# Substitutions in a minibinder against a gammaproteobacterial thioesterase

Target thioesterase sequence: MRITAADAGEETLTIVMPLKPEFERQAGTGQFHGGPIAALIDTAGCFALIMLQGHGVPTVNFRTDYLRPAVNTSLTAIAKVRRVGRLVGVVDVDVFDDDTRLVAVGRGTFGSQGD

Starting minibinder sequence (76 residues): SLSRAELSARFALHQAEEVAAEFDSRRELRRFRRRVDRIMAESRRRGLSFEETNDRLQRAFDDFLRAVAEARRRRQ

Here is the predicted structure of the unmutated complex.
């Protein structure tokens, strides 16, 4: 994974995750397993808040909805911060394939105080 | 708030720490941390763009993954 864009003014973060053999649902299929996609959503949400706050934040919870198979593609996660409150922050994450199809969405809730 | 380059360096280190914990790669992780420090120092000194700094960080991370894979092969 690598960060490809970060915009503190828009409160957005973009992460690209290339396909790797360890991310495949079944070896040789080229299809992402759900676990790596969920990890991408959690990581993008967390780092979008780190970008704004300058310190690590713990995950409280997150939800992932898988909308489309991701096959023979990289994944692009776009995190948008919805709110940074005193106790919690909320981030929405959209995940796209190389054809800009929406393959997953998630929302994470994170602690706003440092850990 | 963090600059984009500082955020990317922290992100690369976070990923490397997870790999090192999974594959017991403390030596490779220490080398990677030093390389990140050098990249960031050079980036600040020369005023490198985010794209240039991010590319150097990615190359360093790829080299780290290769070093971890090599170390694993030596452990029969």

The site combined the target's N-terminal stretch, M1 to A6, with a largely hydrophobic surface formed by strand residue I15 and helix residues T43, F47, I50 and M51. A target loop containing G54 bordered it. In the starting binder, helix 1 and the loop before it lay across this site, while helix 3 met target R2, I3 and T4.

All structures and outcomes here were computed predictions, not laboratory measurements. Each design was made from, and compared with, the best one so far, called the baseline. Substitutions always refer to the binder.

## 1. R4F

Against the baseline, R4F was predicted to lose on binding. In helix 1, the arginine had rested on target A6, whereas the phenylalanine spread over target I3, T4, A5 and A6. The wider contact did not explain the loss, though this stretch of the target may suit a flexible polar neighbour better than a ring. The binder kept R4.

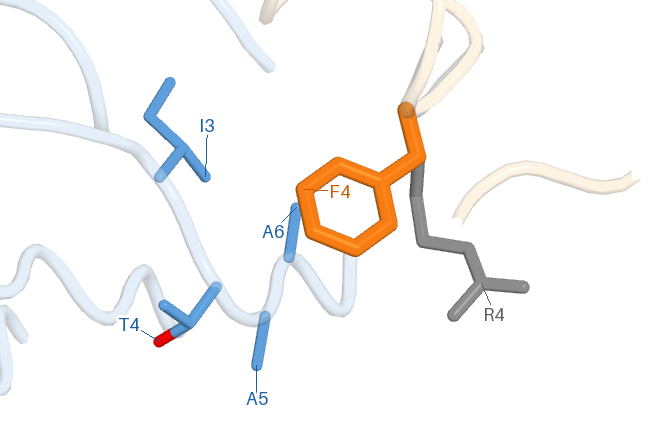
R4F beside target I3, T4, A5 and A6, with the old side chain in gray, the new one in orange and target residues in blue. Dashes in these pictures mark polar contacts in a single prediction; the discussion ignores those that don't recur across predictions.

## 2. Q58I

In the model, Q58I made the binder less sticky toward the target. The helix 3 glutamine had only grazed target M1 and R2. Isoleucine packed against R2, and the salt bridge between that arginine and binder D55 disappeared. A branched, nonpolar side chain may have been a poor fit beside these charged groups, and it was not kept.

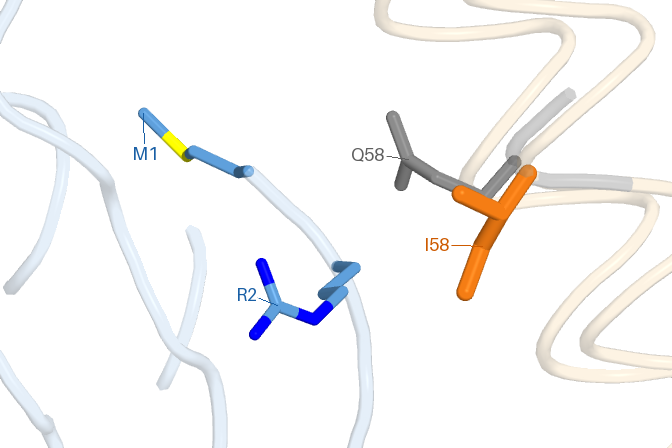
Q58I with target M1 and R2.

## 3. Q15N

In this binder, Q15N left predicted binding about the same. The glutamine, in helix 1, had lain against target M1 and hydrogen-bonded to its backbone. Asparagine, shorter by a methylene, scarcely reached M1, which suggested that the original interaction contributed little. The baseline was unchanged.

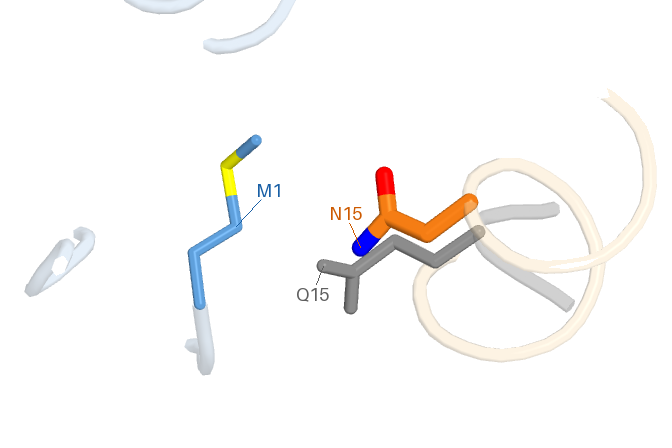
Q15N next to target M1.

## 4. F50L

With F50L, computed binding went down relative to the baseline. The helix 3 phenylalanine had packed against target T4, but the leucine could not be placed with confidence. The broad ring may have helped seat helix 3 in a way that a smaller aliphatic group could not. The binder retained F50.

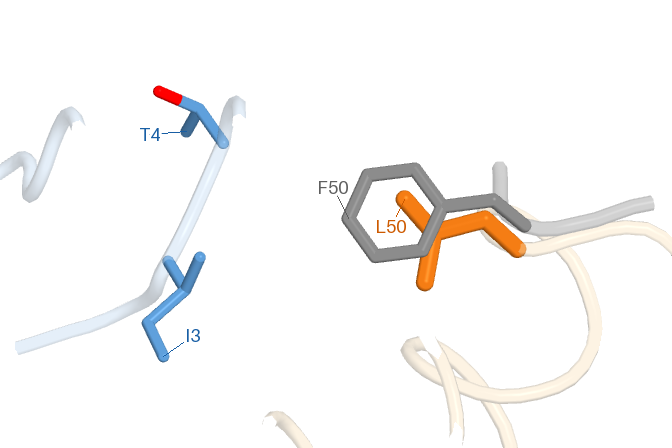
F50L with target I3 and T4.

## 5. L2K/Q15L

L2K/Q15L was predicted to lose heavily to the baseline. Binder L2, in the opening loop, had touched target G54 and shared a backbone-to-backbone hydrogen bond with target M51, while binder Q15 had bonded to the backbone of target M1. Neither new residue had a reliable modelled position.

Lysine brought charge to a packing position, and leucine removed a hydrogen-bonding amide. The tolerance of Q15N cast some suspicion on L2K, but neither substitution was tested alone. Both were dropped.

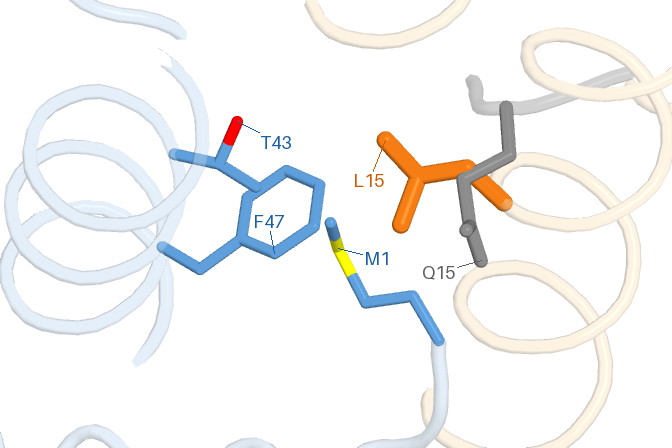
Q15L with target M1, T43 and F47.

## 6. S1L

S1L left the modelled binder about as sticky as before. The N-terminal serine had brushed target M51 and L52, and the leucine settled against target A8 and L52. Added hydrophobic contact may be worth little at a chain end, which is often mobile. S1 stayed in the baseline.

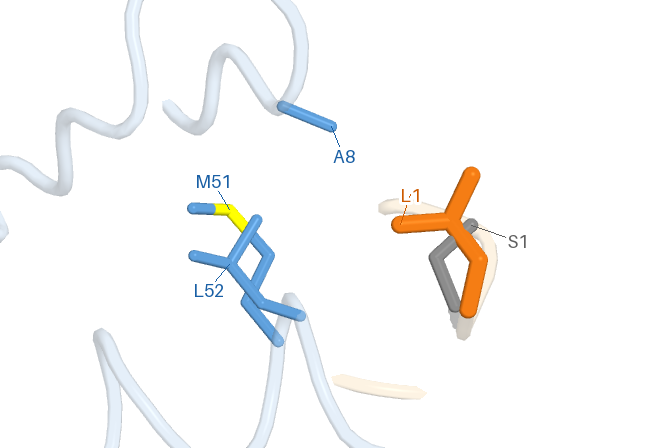
S1L near target A8, M51 and L52.

## 7. D55K

D55K reduced predicted binding. The helix 3 aspartate had formed a salt bridge with target R2, whereas lysine found no lasting contact with the target. Reversing the charge probably replaced an attraction to the arginine with some repulsion. The binder kept D55.

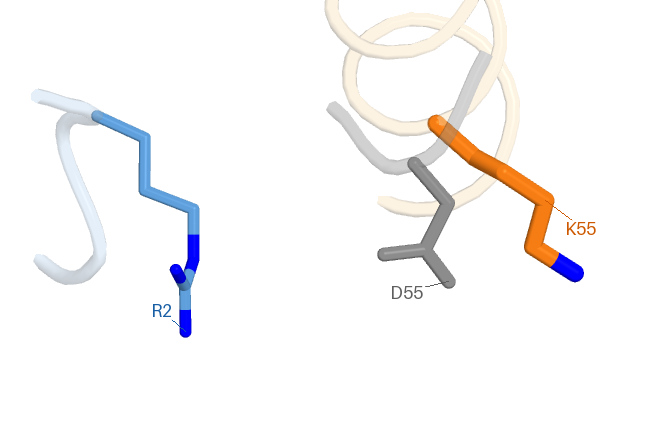
D55K with target R2.

## 8. H14F

With H14F, computed binding rose above the baseline. Both the old and the new ring at this helix 1 position lay against target F47, so the partner was unchanged. Phenylalanine is larger and less polar than histidine, and it plausibly matched that aromatic surface better while being easier to withdraw from water. H14F became the baseline.

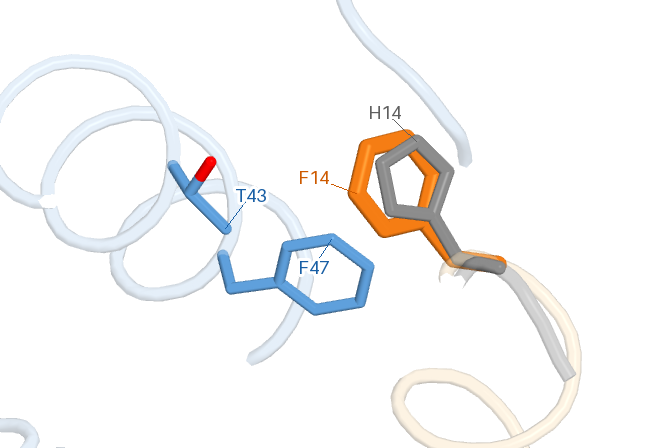
H14F beside target T43 and F47.

## 9. A12V/F23H

Against the H14F baseline, A12V/F23H was predicted to win on binding. Both positions were in helix 1, and neither touched the target consistently before or after, so contacts did not explain the gain. An effect on the binder's own packing was possible, but the contributions of the two substitutions could not be separated. Both were carried forward, making the baseline A12V/H14F/F23H.

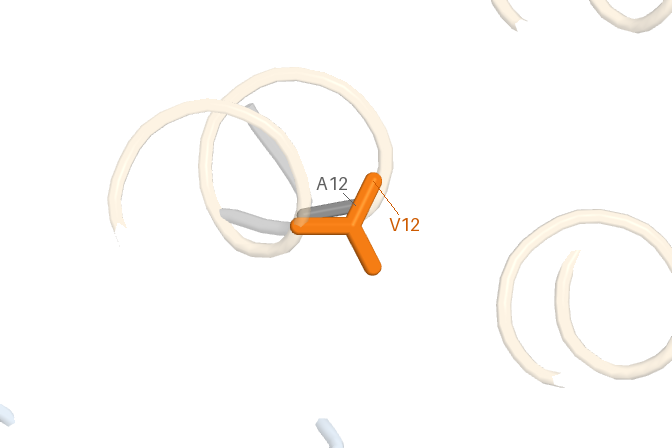
A12V, with no target residue close enough to be drawn.

## 10. N54W

In the model, N54W made the binder far less sticky. The helix 3 asparagine had hydrogen-bonded to the backbone of target I3, and tryptophan gave that up to lean on target R2. Elsewhere, binder R4 gained packing and a hydrogen bond to the backbone at target T4, while binder Q15 stopped packing against target M1.

These scattered changes suggested that the bulky indole had shifted the interface at a spot suited to a small amide. The substitution was discarded.

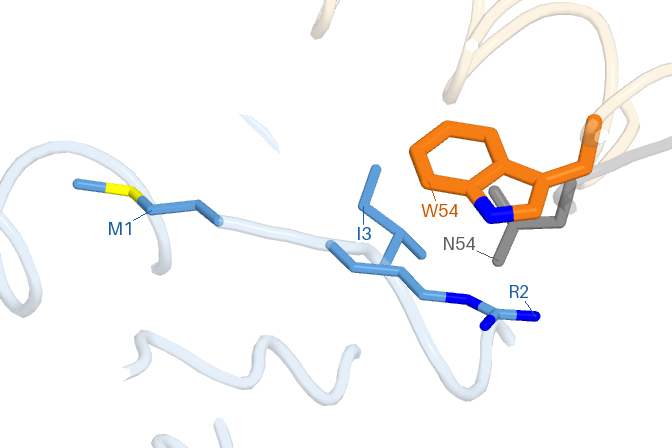
N54W with target M1, R2 and I3.

## 11. N54Q

In this binder, N54Q lowered predicted binding. Glutamine preserved the hydrogen bond to the backbone of target I3 and added both packing and a hydrogen bond with target R2. The contacts alone therefore did not account for the loss. Perhaps the longer chain paid in strain or lost flexibility to reach a backbone that asparagine met easily. The baseline kept N54.

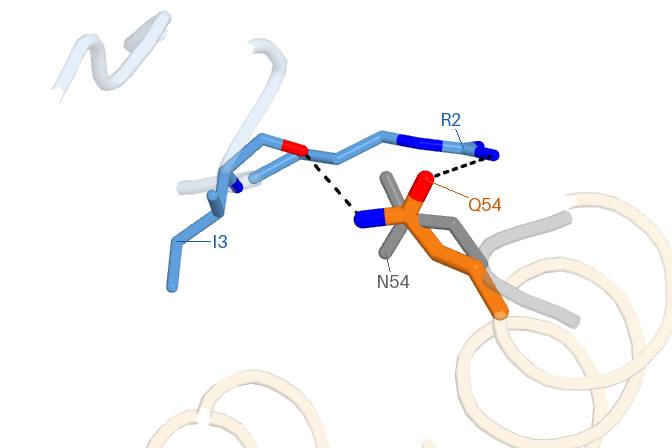
N54Q with target R2 and I3.

## 12. L7F/F11Y

With L7F/F11Y, computed binding fell far below the baseline. These helix 1 residues had occupied the hydrophobic centre of the site: binder L7 against target I3, I50 and M51, and binder F11 among target M1, R2, I3, I15, T43 and F47. Neither replacement could be positioned with confidence.

A larger side chain at position 7 may have crowded the interface, or the tyrosine hydroxyl may have been costly to bury. The paired design could not distinguish these possibilities, and neither substitution was kept.

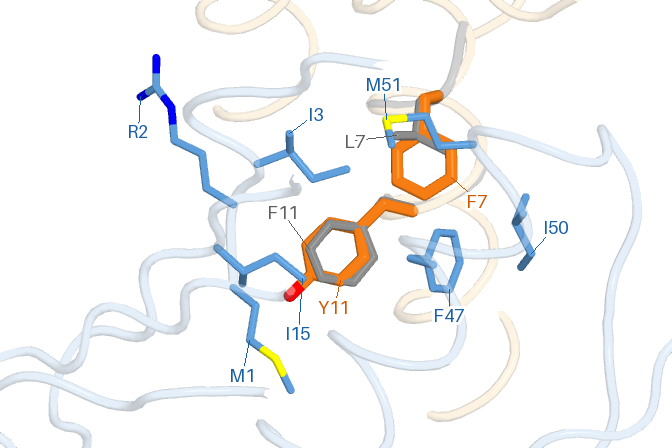
L7F/F11Y laid onto the earlier design's pose, with target M1, R2, I3, I15, F47, I50 and M51.

## 13. Q58R

Q58R was predicted to lose to the baseline by a wide margin. Glutamine had lightly touched target M1 and R2, while arginine only skimmed M1. Binder F14 gained contact with target T43, but binder N54 lost its hydrogen bond to the backbone of target I3. A long, positive side chain near target R2 may have unsettled helix 3 against the strand. The baseline stood.

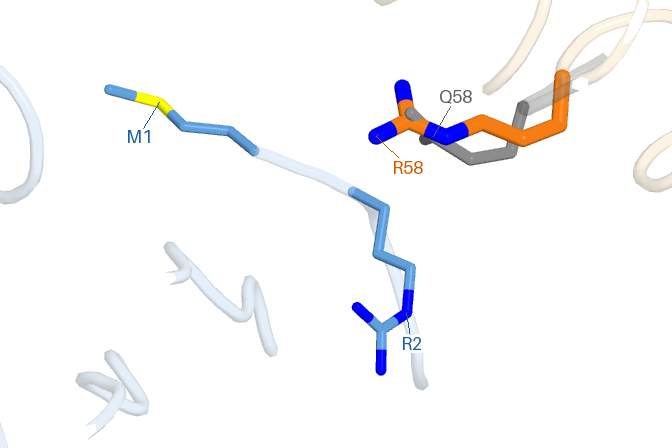
Q58R near target M1 and R2.

## 14. L65M

L65M made the modelled binder neither clearly more nor less sticky. The leucine, farther along helix 3, had made only glancing contact with target K20, and methionine had no persistent partner on the target. The position appeared peripheral to binding, and the binder kept L65.

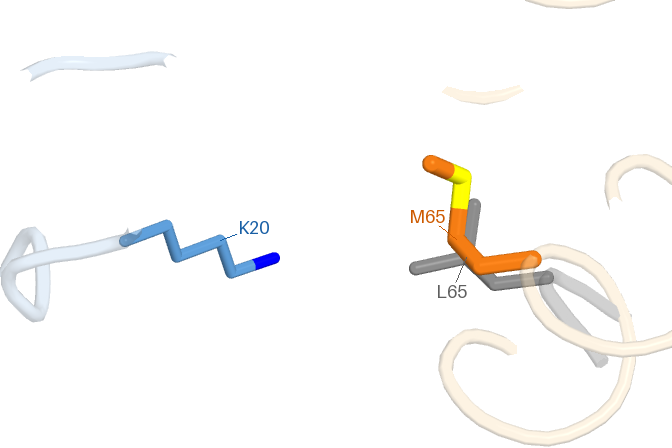
L65M with target K20.

## 15. F11M

F11M weakened predicted binding. Methionine reached the same target residues as phenylalanine: M1, R2, I3, I15, T43 and F47. In addition, binder L7 picked up target L13, and binder Q58 hydrogen-bonded to the backbone of target M1. Despite these additions, a flexible thioether probably filled the space less well than a rigid, flat ring beside target F47. F11 remained in the baseline.

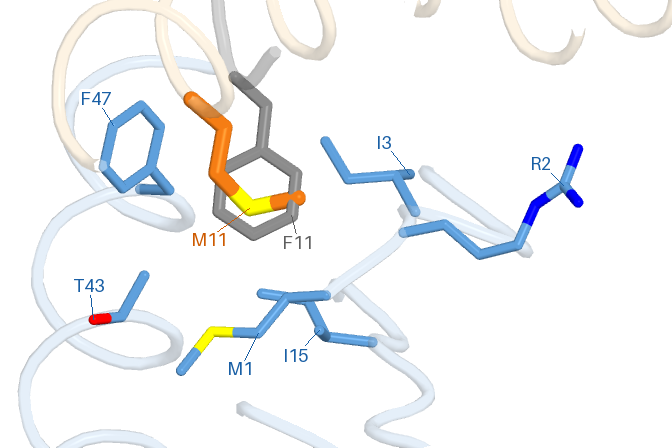
F11M among target M1, R2, I3, I15, T43 and F47.

## 16. Q58N

With Q58N, computed binding went up relative to the baseline. Where glutamine had hardly met target M1 and R2, asparagine packed against R2. Isoleucine had also packed there, in an earlier background, and fared worse, so contact alone seemed insufficient. A short, uncharged polar group appeared to be the better neighbour for the arginine. Q58N was carried forward.

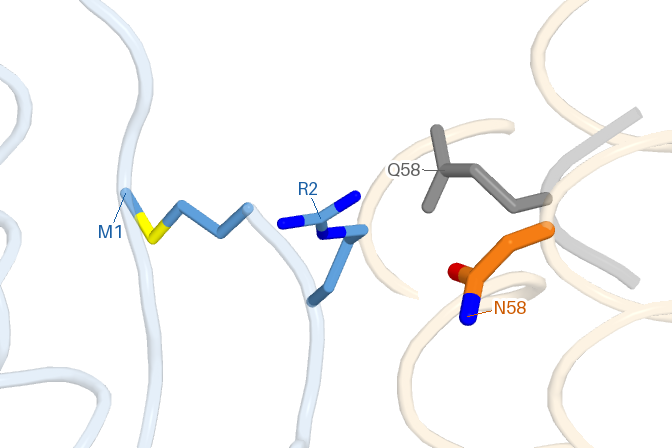
Q58N beside target M1 and R2.

## 17. F11I

Against the new baseline, F11I was predicted to lose badly on binding. Isoleucine held on to target I3, I15 and F47 but no longer reached target M1, R2 or T43. Binder L7 again gained contact with target L13. The short, branched side chain probably left part of the pocket empty, consistent with the milder loss for the longer methionine. The binder kept F11.

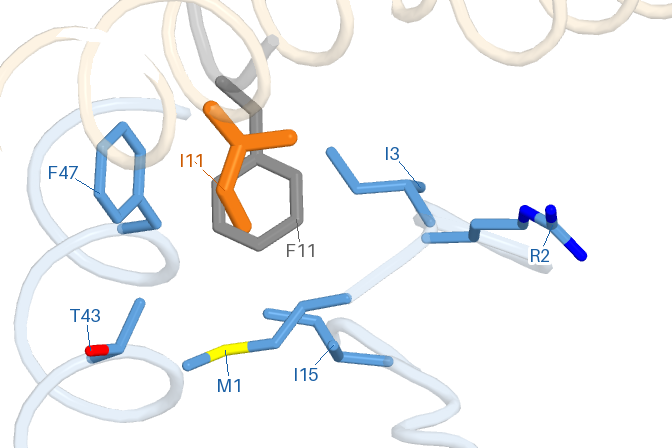
F11I among target M1, R2, I3, I15, T43 and F47.

## The final design

The best design was A12V/H14F/F23H/Q58N. Its predicted binding was far better than that of the starting binder, and its interface was modelled with confidence.

Final sequence: SLSRAELSARFVLFQAEEVAAEHDSRRELRRFRRRVDRIMAESRRRGLSFEETNDRLNRAFDDFLRAVAEARRRRQ

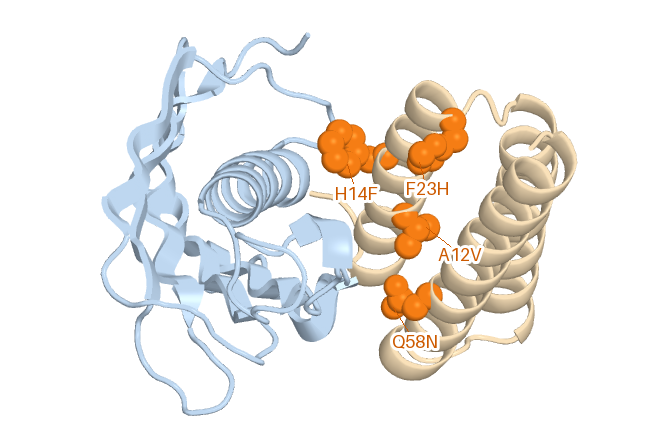
The whole final complex, with the target in pale blue, the binder in pale orange and side chains that differ from the start as orange spheres.

## What this target wants from a binder

The predictions favored a hydrophobic face on binder helix 1, with L7 against target I3, I50 and M51, F11 in the central pocket, and F14 against target F47. Phenylalanine outperformed methionine and isoleucine at position 11, and histidine at position 14. Enlarging positions 7 and 11 together was strongly disfavored. So was L2K/Q15L, which replaced the binder residues that met target M51, G54 and M1.

On binder helix 3, the predictions favored short, neutral amides facing the target's N-terminal strand: N54 to hydrogen-bond with the backbone of target I3, and N58 to lie against target R2. Longer or bulkier residues at 54, isoleucine at 58, and positive charge at 55 or 58 were the things to avoid. Binder F50 was preferred to leucine beside target T4. Binder D55 was preferred to lysine, although its salt bridge was not among the final design's contacts.

The single substitutions at binder positions 1, 15 and 65 made little predicted difference, while A12V/F23H helped as a pair without steady contact with the target. Overall, the predictions favored side chains of suitable size and polarity, and simply touching more of the target was no guide to improvement.